# Side chain by side chain: a minibinder for a PadR protein

The target is Transcription regulator PadR N-terminal domain-containing protein.

Target sequence: MIAENTQTQMRKGILEYCVLLVISRGEIYASDIISELKSARLLVVEGTLYPLLTRLKNNGLLAYNWVESTSGPPRKYYVLTEEGTAILGQLDNTWNELAYAIDTSRKGAKMNDSIKINLDKKSDL

Starting minibinder: GEPEIIKDLEDMIEEPLEDIKKAAAKGKKKLIAKIIPFIRFKLFVLVGHVKDQVGEEVLELLISKVEDALAEMKGYL

Predicted starting complex, target first:
């Protein structure tokens, strides 16, 4: 389906962006990333997230360290690299441009509503 | 598809193998012993996630790659 393919591509790009956003807030491990994304209504399973994290790391956007735990097995904590932070900034800018494009396209319909409202105000004259 | 799944698994094997080599160079065998079960779990989570997306021969290949990788990792102990 054309709509399904478009939705899939949109969600894939947003998922990667949201993963970088979540990691940018501080040292975090994969189960916390899943919980944060679930709170944002982006459901992702470990089988999808782990390969994505590996690809982002191989692309130089993430780093991680093993952290030992007194209460369980050691865990990996992820952080953005300098390059990851710079790319996140570029993605922020791209998001703002997309939001502007979407809002501007939508205002065509809102502009029609606003024109109707403005005519009511002008008719007060 | 199947080629992308195989690549994802190979990448997920290579990453912890690099970690283990670095830990072995620093003499951290206790850390290696602690992370191997976690790596095994993560690799089999991926295999379980993709098992219905690949043919049986590819699934057997993926399992074989995981088992070979775990054996190599244990060799640093």
């Amino acid at each position: 389906m054309i709509a399904e393919n478009t939705q899939t591509q949109m969600r894939k790009g947003i998922l990667e962006y949201c993963v970088l956003l979540v990691i940018s807030r501080g040292e975090i491990y994969a189960s916390d990333i899943i919980s944060e994304l679930k709170s944002a209504r982006l459901l992702v399973v470990e089988g999808t997230l782990y390969p994505l994290l590996t690809r982002l790391k191989n692309n130089g956007l993430l780093a991680y360290n093993w952290v030992e735990s007194t209460s369980g097995p050691p865990r990996k904590y992820y952080v953005l690299t300098e390059e990851g932070t710079a790319i996140l900034g570029q993605l922020d800018n791209t998001w703002n441009e997309l939001a502007y494009a979407i809002d501007t396209s939508r205002k065509g319909a809102k502009m029609n509503d606003s024109i109707k409202i403005n005519l009511d105000k002008k008719s007060d004259l | 598809g199947e080629p992308e799944i195989i690549k994802d698994l190979e990448d997920m094997i290579e990453e912890p193998l690099e970690d283990i080599k670095k830990a072995a160079a620093k003499g951290k065998k206790k850390l290696i012993a602690k992370i191997i079960p976690f790596i095994r779990f993560k690799l089999f989570v991926l295999v379980g996630h993709v098992k219905d997306q690949v043919g049986e021969e590819v699934l057997e290949l993926l399992i074989s790659k995981v088992e070979d990788a775990l054996a190599e990792m244990k060799g640093y102990l």

All structures and outcomes here are computed predictions, with no experiment behind them.

## Trial 1: E15Q

Q: What happens when E15Q removes a charge from the binder's first helix?

A: It underperforms the starting design, our first reference, in silico. E15 forms salt bridges with target K57 and K76 and rests against target Y64. With glutamine, the binder cannot be placed reliably. The two side chains are similar in size, which suggests that the charge matters.

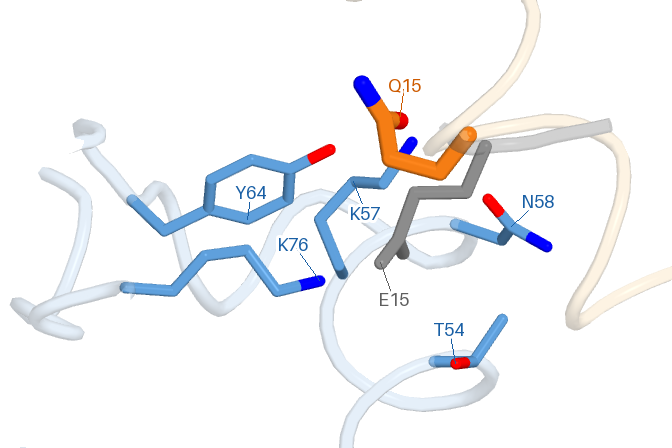
E15Q overlaid on the reference pose near target K57, Y64 and K76, with the old side chain gray, the new one orange and target residues blue. Throughout, dashed lines are the polar contacts of just the one model drawn; the discussion ignores those that don't recur across predictions.

## Trial 2: I35Y

Q: How does I35Y fare in the binder's second helix?

A: It is predicted to be tolerated, without benefit, so I35 stays. Tyrosine keeps isoleucine's contact with target W66 and reaches target P74, while binder L46 meets target G47. However, binder L31 leaves P74 and binder K34 loses its salt bridge to target E68, perhaps cancelling the gains.

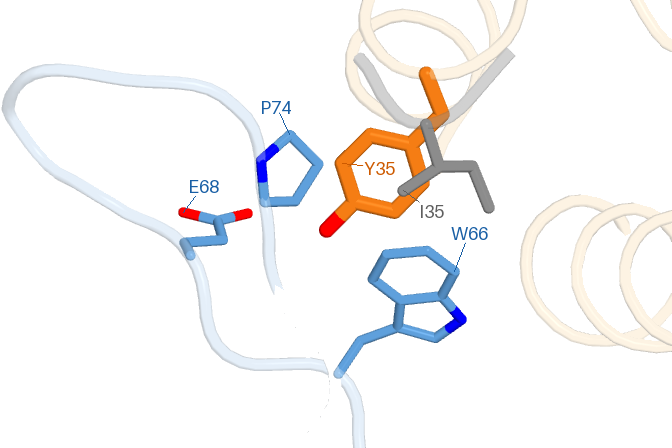
I35Y beside target W66, E68 and P74.

## Trial 3: D11H

Q: What does D11H do in the first helix?

A: This replacement is predicted to impair binding. D11 only grazes target T54 and N58, yet histidine leaves no dependable model of the complex. Such sparse contacts do not explain the loss.

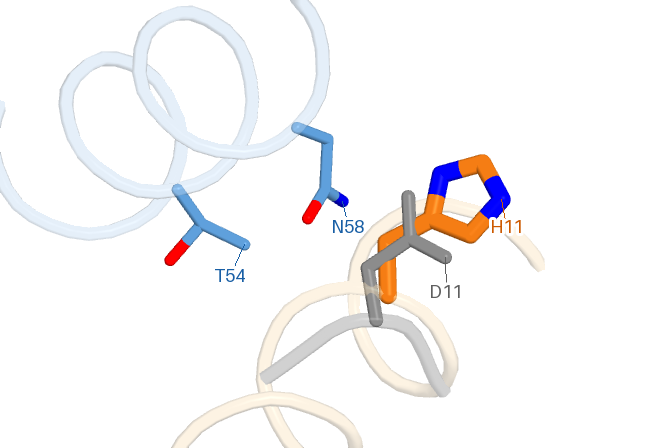
D11H overlaid on the reference pose near target T54 and N58.

## Trial 4: L31K

Q: How does L31K, a new charge on the second helix, compare?

A: It underperforms in silico. L31 lies against target E68 and P74. Lysine could in principle pair with E68, but the binder's placement becomes uncertain, so leucine's branched, nonpolar shape may suit this patch better.

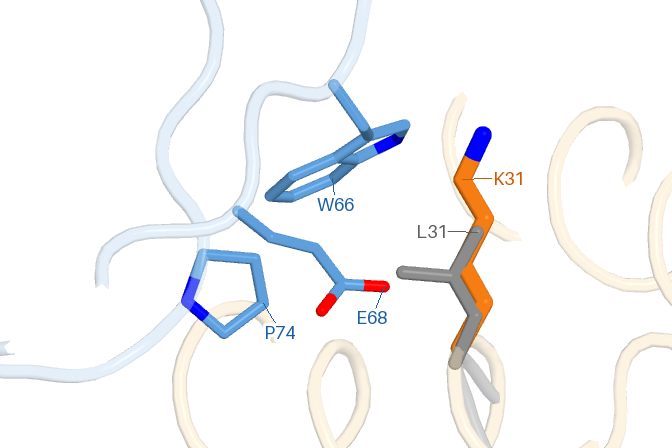
L31K overlaid on the reference pose near target W66, E68 and P74.

## Trial 5: K42R

Q: What if K42R exchanges one basic side chain for another?

A: The exchange is predicted to be damaging. K42, on the second helix, touches target Y50 but sits near the positive charge of target K76. Arginine yields no reliable complex, possibly because it adds bulk while keeping the repulsion.

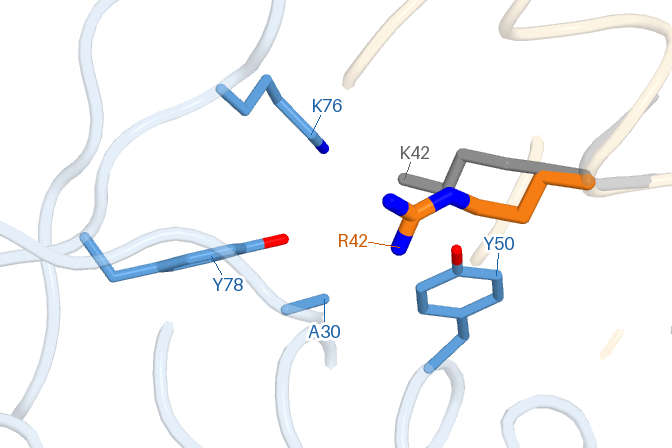
K42R overlaid on the reference pose near target Y50, K76 and Y78.

## Trial 6: D11E

Q: What comes of lengthening an acidic side chain with D11E?

A: The variant underperforms in silico. Glutamate keeps the charge and adds a single carbon, yet no convincing bound arrangement emerges. Again, D11's faint contact with target T54 and N58 offers no clear reason.

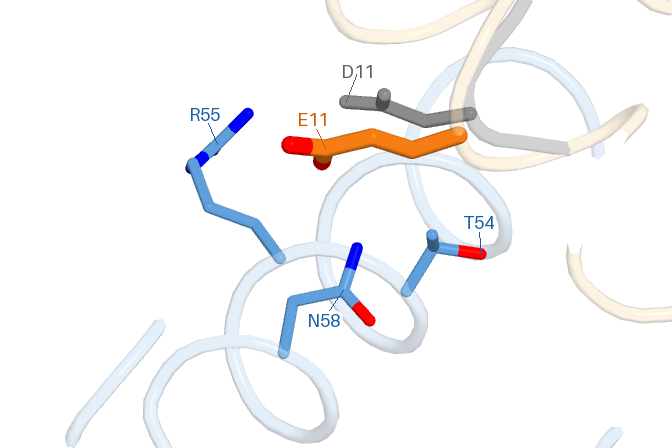
D11E beside target T54, R55 and N58.

## Trial 7: H49S

Q: How does H49S affect the second helix's fit?

A: It is predicted to impair binding. H49 lies against target G47, where the absence of a side chain lets a ring approach the backbone. Serine may be too short to cover that surface, and the binder's position becomes uncertain.

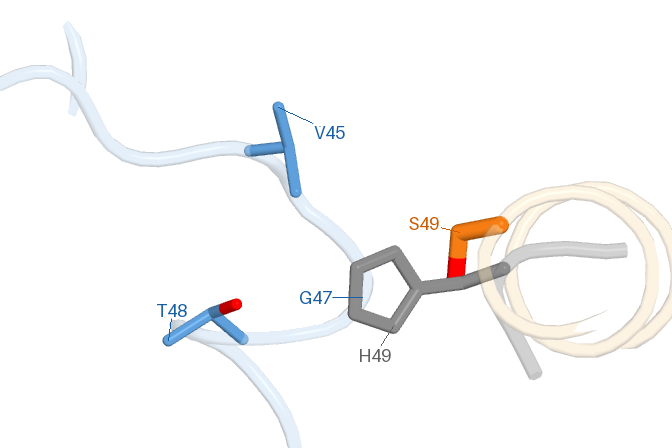
H49S beside target V45, G47 and T48.

## Trial 8: H49T

Q: What about H49T, a methyl group larger than serine?

A: Threonine also underperforms the reference in silico, with no trustworthy model of the complex. Its short branch probably cannot stand in for a ring over target G47.

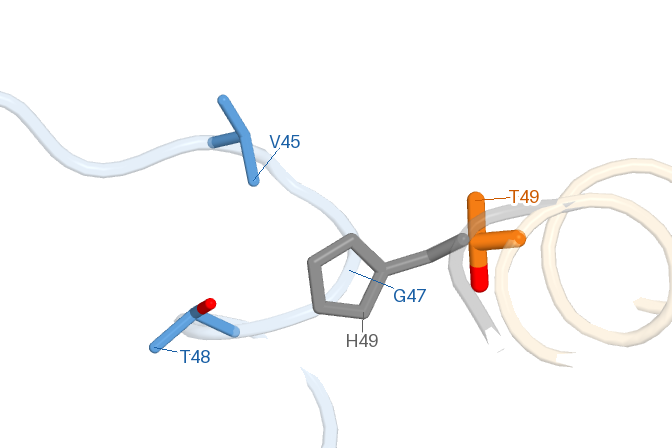
H49T near target V45, G47 and T48.

## Trial 9: H49A

Q: How does the small, helix-friendly replacement H49A do?

A: It is predicted to be damaging. The binder again has no well-defined placement, suggesting that favoring a helix does not make up for histidine's reach to target G47.

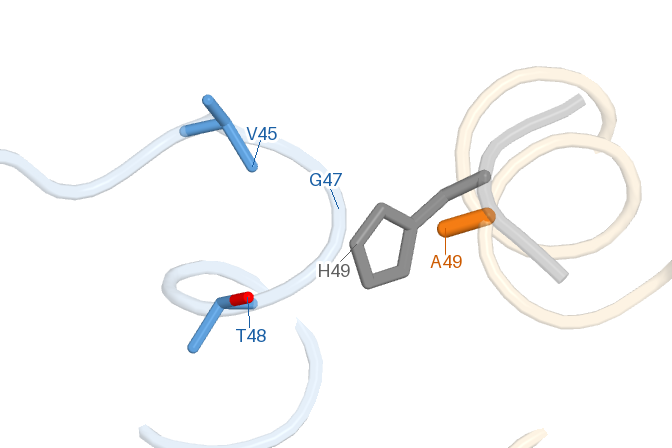
H49A with target V45, G47 and T48.

## Trial 10: H49Q

Q: And H49Q, which is closer to histidine in length and polarity?

A: Glutamine is predicted to impair binding too, and the complex remains uncertain. None of the replacements tried here has a ring, so histidine's flat shape may be what suits target G47. The starting design is still the reference.

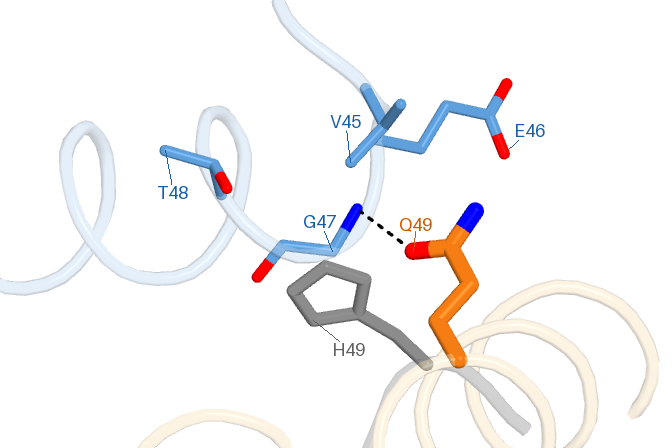
H49Q beside target V45, E46, G47 and T48.

## Trial 11: F41R

Q: What follows when F41R trades a ring for a positive charge?

A: It outperforms the reference by a wide margin in silico and takes its place. On the second helix, F41 only brushes target E46, whereas arginine forms a salt bridge with it. That pairing probably drives the gain, even though binder K34 loses its bridge to target E68.

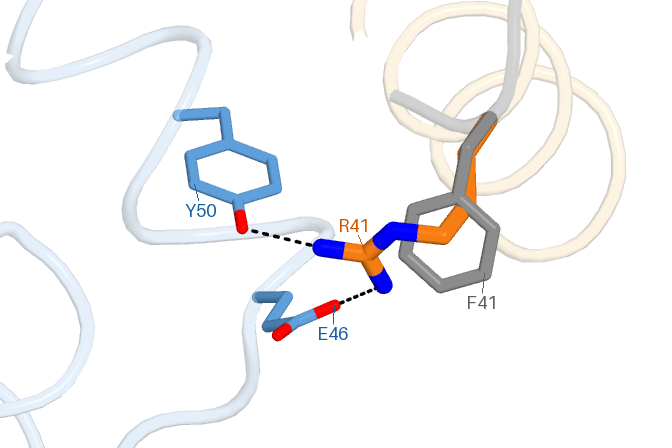
F41R beside target E46 and Y50.

## Trial 12: K42E

Q: With R41 in place, what does the charge reversal K42E do?

A: It is predicted to improve binding and is carried forward. Glutamate keeps lysine's contact with target Y50 and turns the likely repulsion from target K76 into a salt bridge, the simplest explanation for the gain.

Elsewhere, binder E15 gains a hydrogen bond to target Y64, binder K34 regains its bridge to target E68, and binder V45 reaches Y50. Binder L31 slips off target P74.

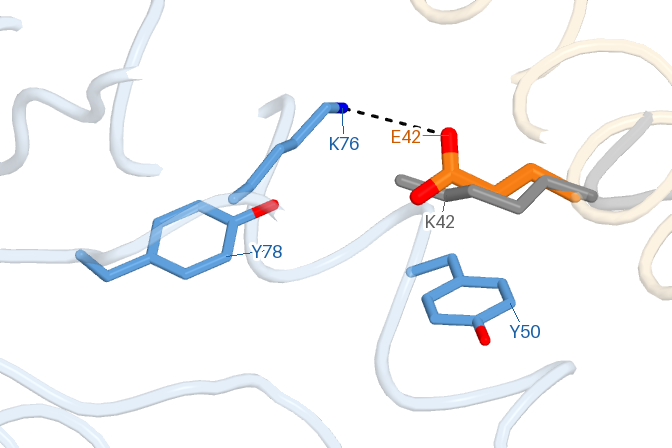
K42E beside target Y50, K76 and Y78.

## Trial 13: D19Y

Q: How does D19Y, an aromatic replacement in the first helix, compare?

A: It performs about level with the reference in silico, so D19 stays. Aspartate hydrogen-bonds to target Y64 and W66. Tyrosine lies along target Y64, N65 and W66, hydrogen-bonding to N65 and the W66 backbone.

Meanwhile, binder L31 meets W66, binder E15 switches its salt bridge from target K76 to K57, and binder H49 loses a hydrogen bond to target T48. These changes appear to balance out.

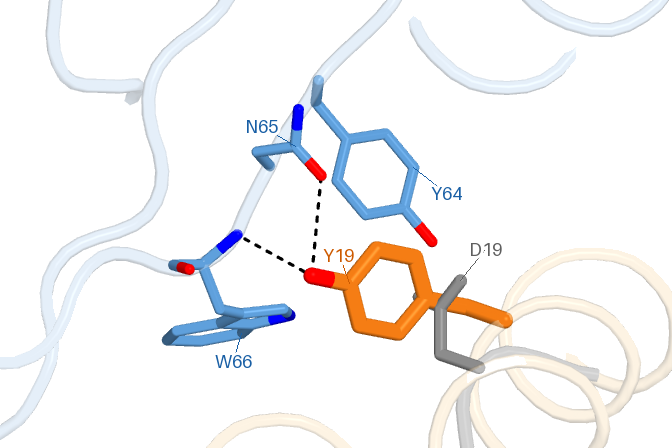
D19Y beside target Y64, N65 and W66.

## Trial 14: V45H

Q: What is the effect of V45H in the binder's second helix?

A: It is predicted to be severely damaging. Valine nestles against target E46 and Y50. Histidine still touches E46 and adds a hydrogen bond to it, but gives up Y50, while binder E15 loses its hydrogen bond to target Y64. A compact, nonpolar fit seems to be worth more here than the new bond.

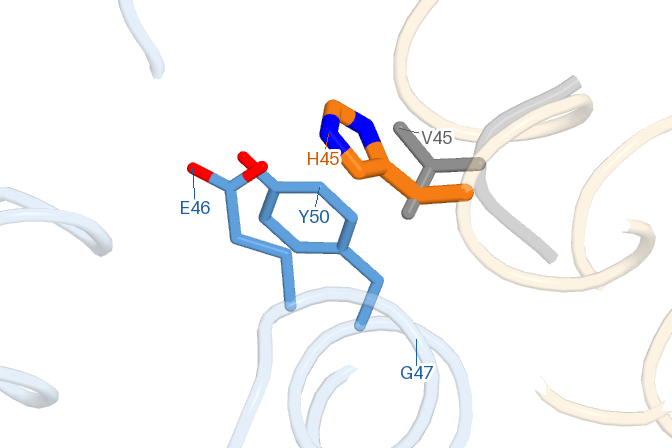
V45H beside target E46, G47 and Y50.

## Trial 15: E42M

Q: What if E42M makes binder position 42 neutral?

A: Methionine underperforms glutamate in silico. It preserves the contact with target Y50 but loses the salt bridge to target K76, and the hydrogen bond from binder E15 to target Y64 also goes. Together with the lysine and arginine results, this points to negative charge as glutamate's advantage.

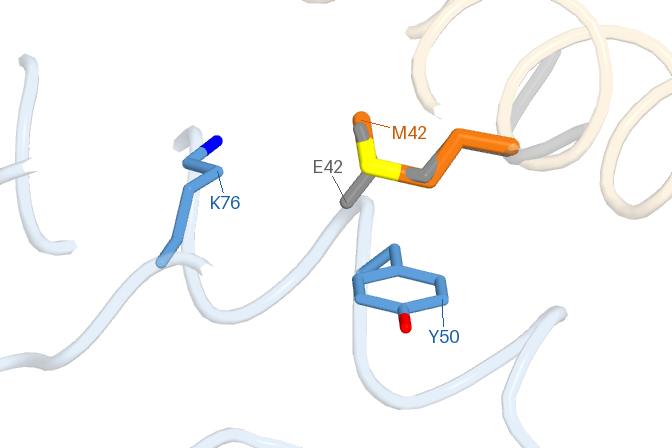
E42M beside target Y50 and K76.

## Trial 16: P16D

Q: How does P16D play out in the first helix?

A: It is predicted to be advantageous and becomes part of the reference. Proline scarcely reaches target Y64, whereas aspartate forms a salt bridge with target K76. Neighboring binder E15 loses its hydrogen bond to Y64, but settles against target T54, hydrogen-bonds to it and bridges to target K57. Removing a proline may also relax the helix, an effect this trial cannot separate from the new charge.

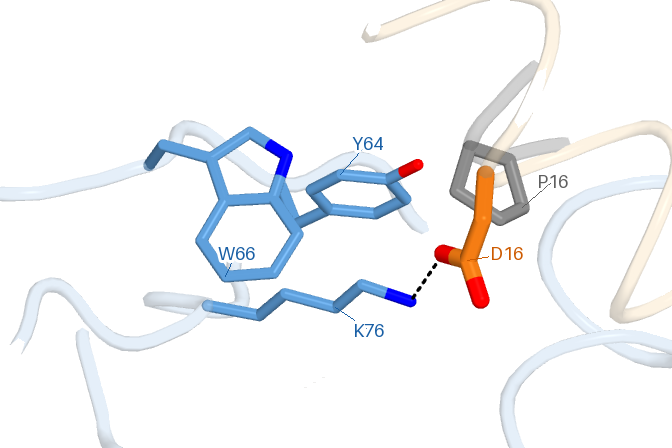
P16D beside target Y64, W66 and K76.

## Trial 17: L46V

Q: What does shortening a second-helix side chain with L46V do?

A: It is predicted to be tolerated but no better, so L46 stays. Leucine only skims target G47 and P51, while valine sits against target Y50 and P51. The contacts do not explain why this closer fit brings no gain.

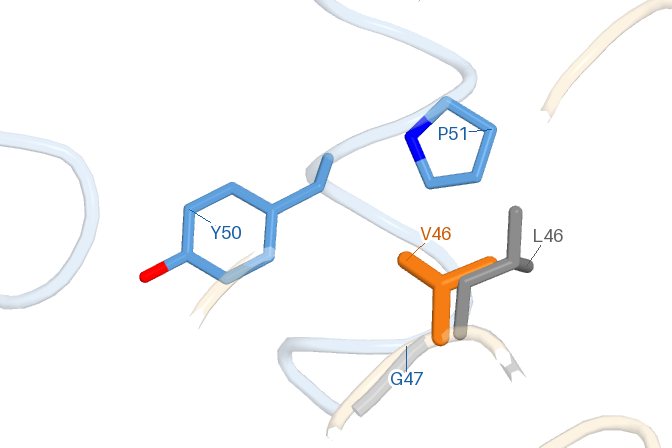
L46V beside target G47, Y50 and P51.

## What this target wants from a binder

The best design carries P16D/F41R/K42E and far outperforms the starting design in silico.

Final sequence: GEPEIIKDLEDMIEEDLEDIKKAAAKGKKKLIAKIIPFIRRELFVLVGHVKDQVGEEVLELLISKVEDALAEMKGYL

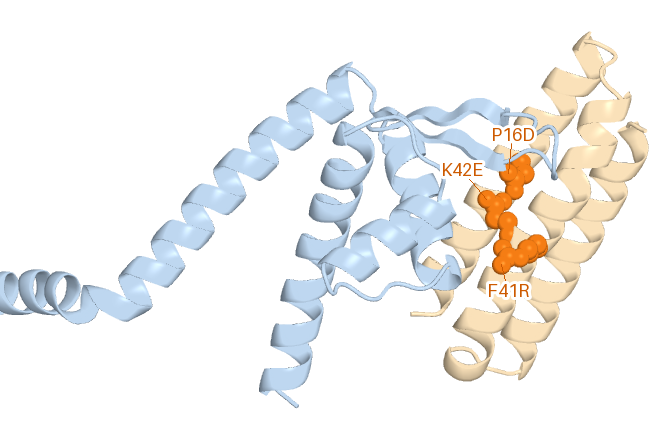
The final complex, with the target pale blue, the binder pale orange and the P16D/F41R/K42E side chains as orange spheres.

Above all, the predictions favor matching the target's local charges. Binder position 41 suits arginine, which pairs with target E46 and, in the final model, hydrogen-bonds to target Y50. Acidic side chains at binder positions 15, 16 and 42 gather around target K76, with E15 also reaching target K57.

They also favor keeping the binder's compact V45 against target E46 and Y50, its H49 against target G47 and T48, and its L31 beside target E68. Aspartate is preferred at binder position 11, for unclear reasons. There is more latitude at binder positions 19 and 35, which accept tyrosine, and at 46, which accepts valine.

Other modelled contacts are untested by replacement: binder D8 and K34 bridge to target R55 and E68 respectively, binder M12 covers target Y50, P51 and T54, and binder F38 and I39 rest against target W66.

The predictions argue against a basic side chain facing target K76, neutralizing binder E15 or E42, lysine at binder position 31, giving up the binder's H49 ring, and especially putting histidine in place of binder V45.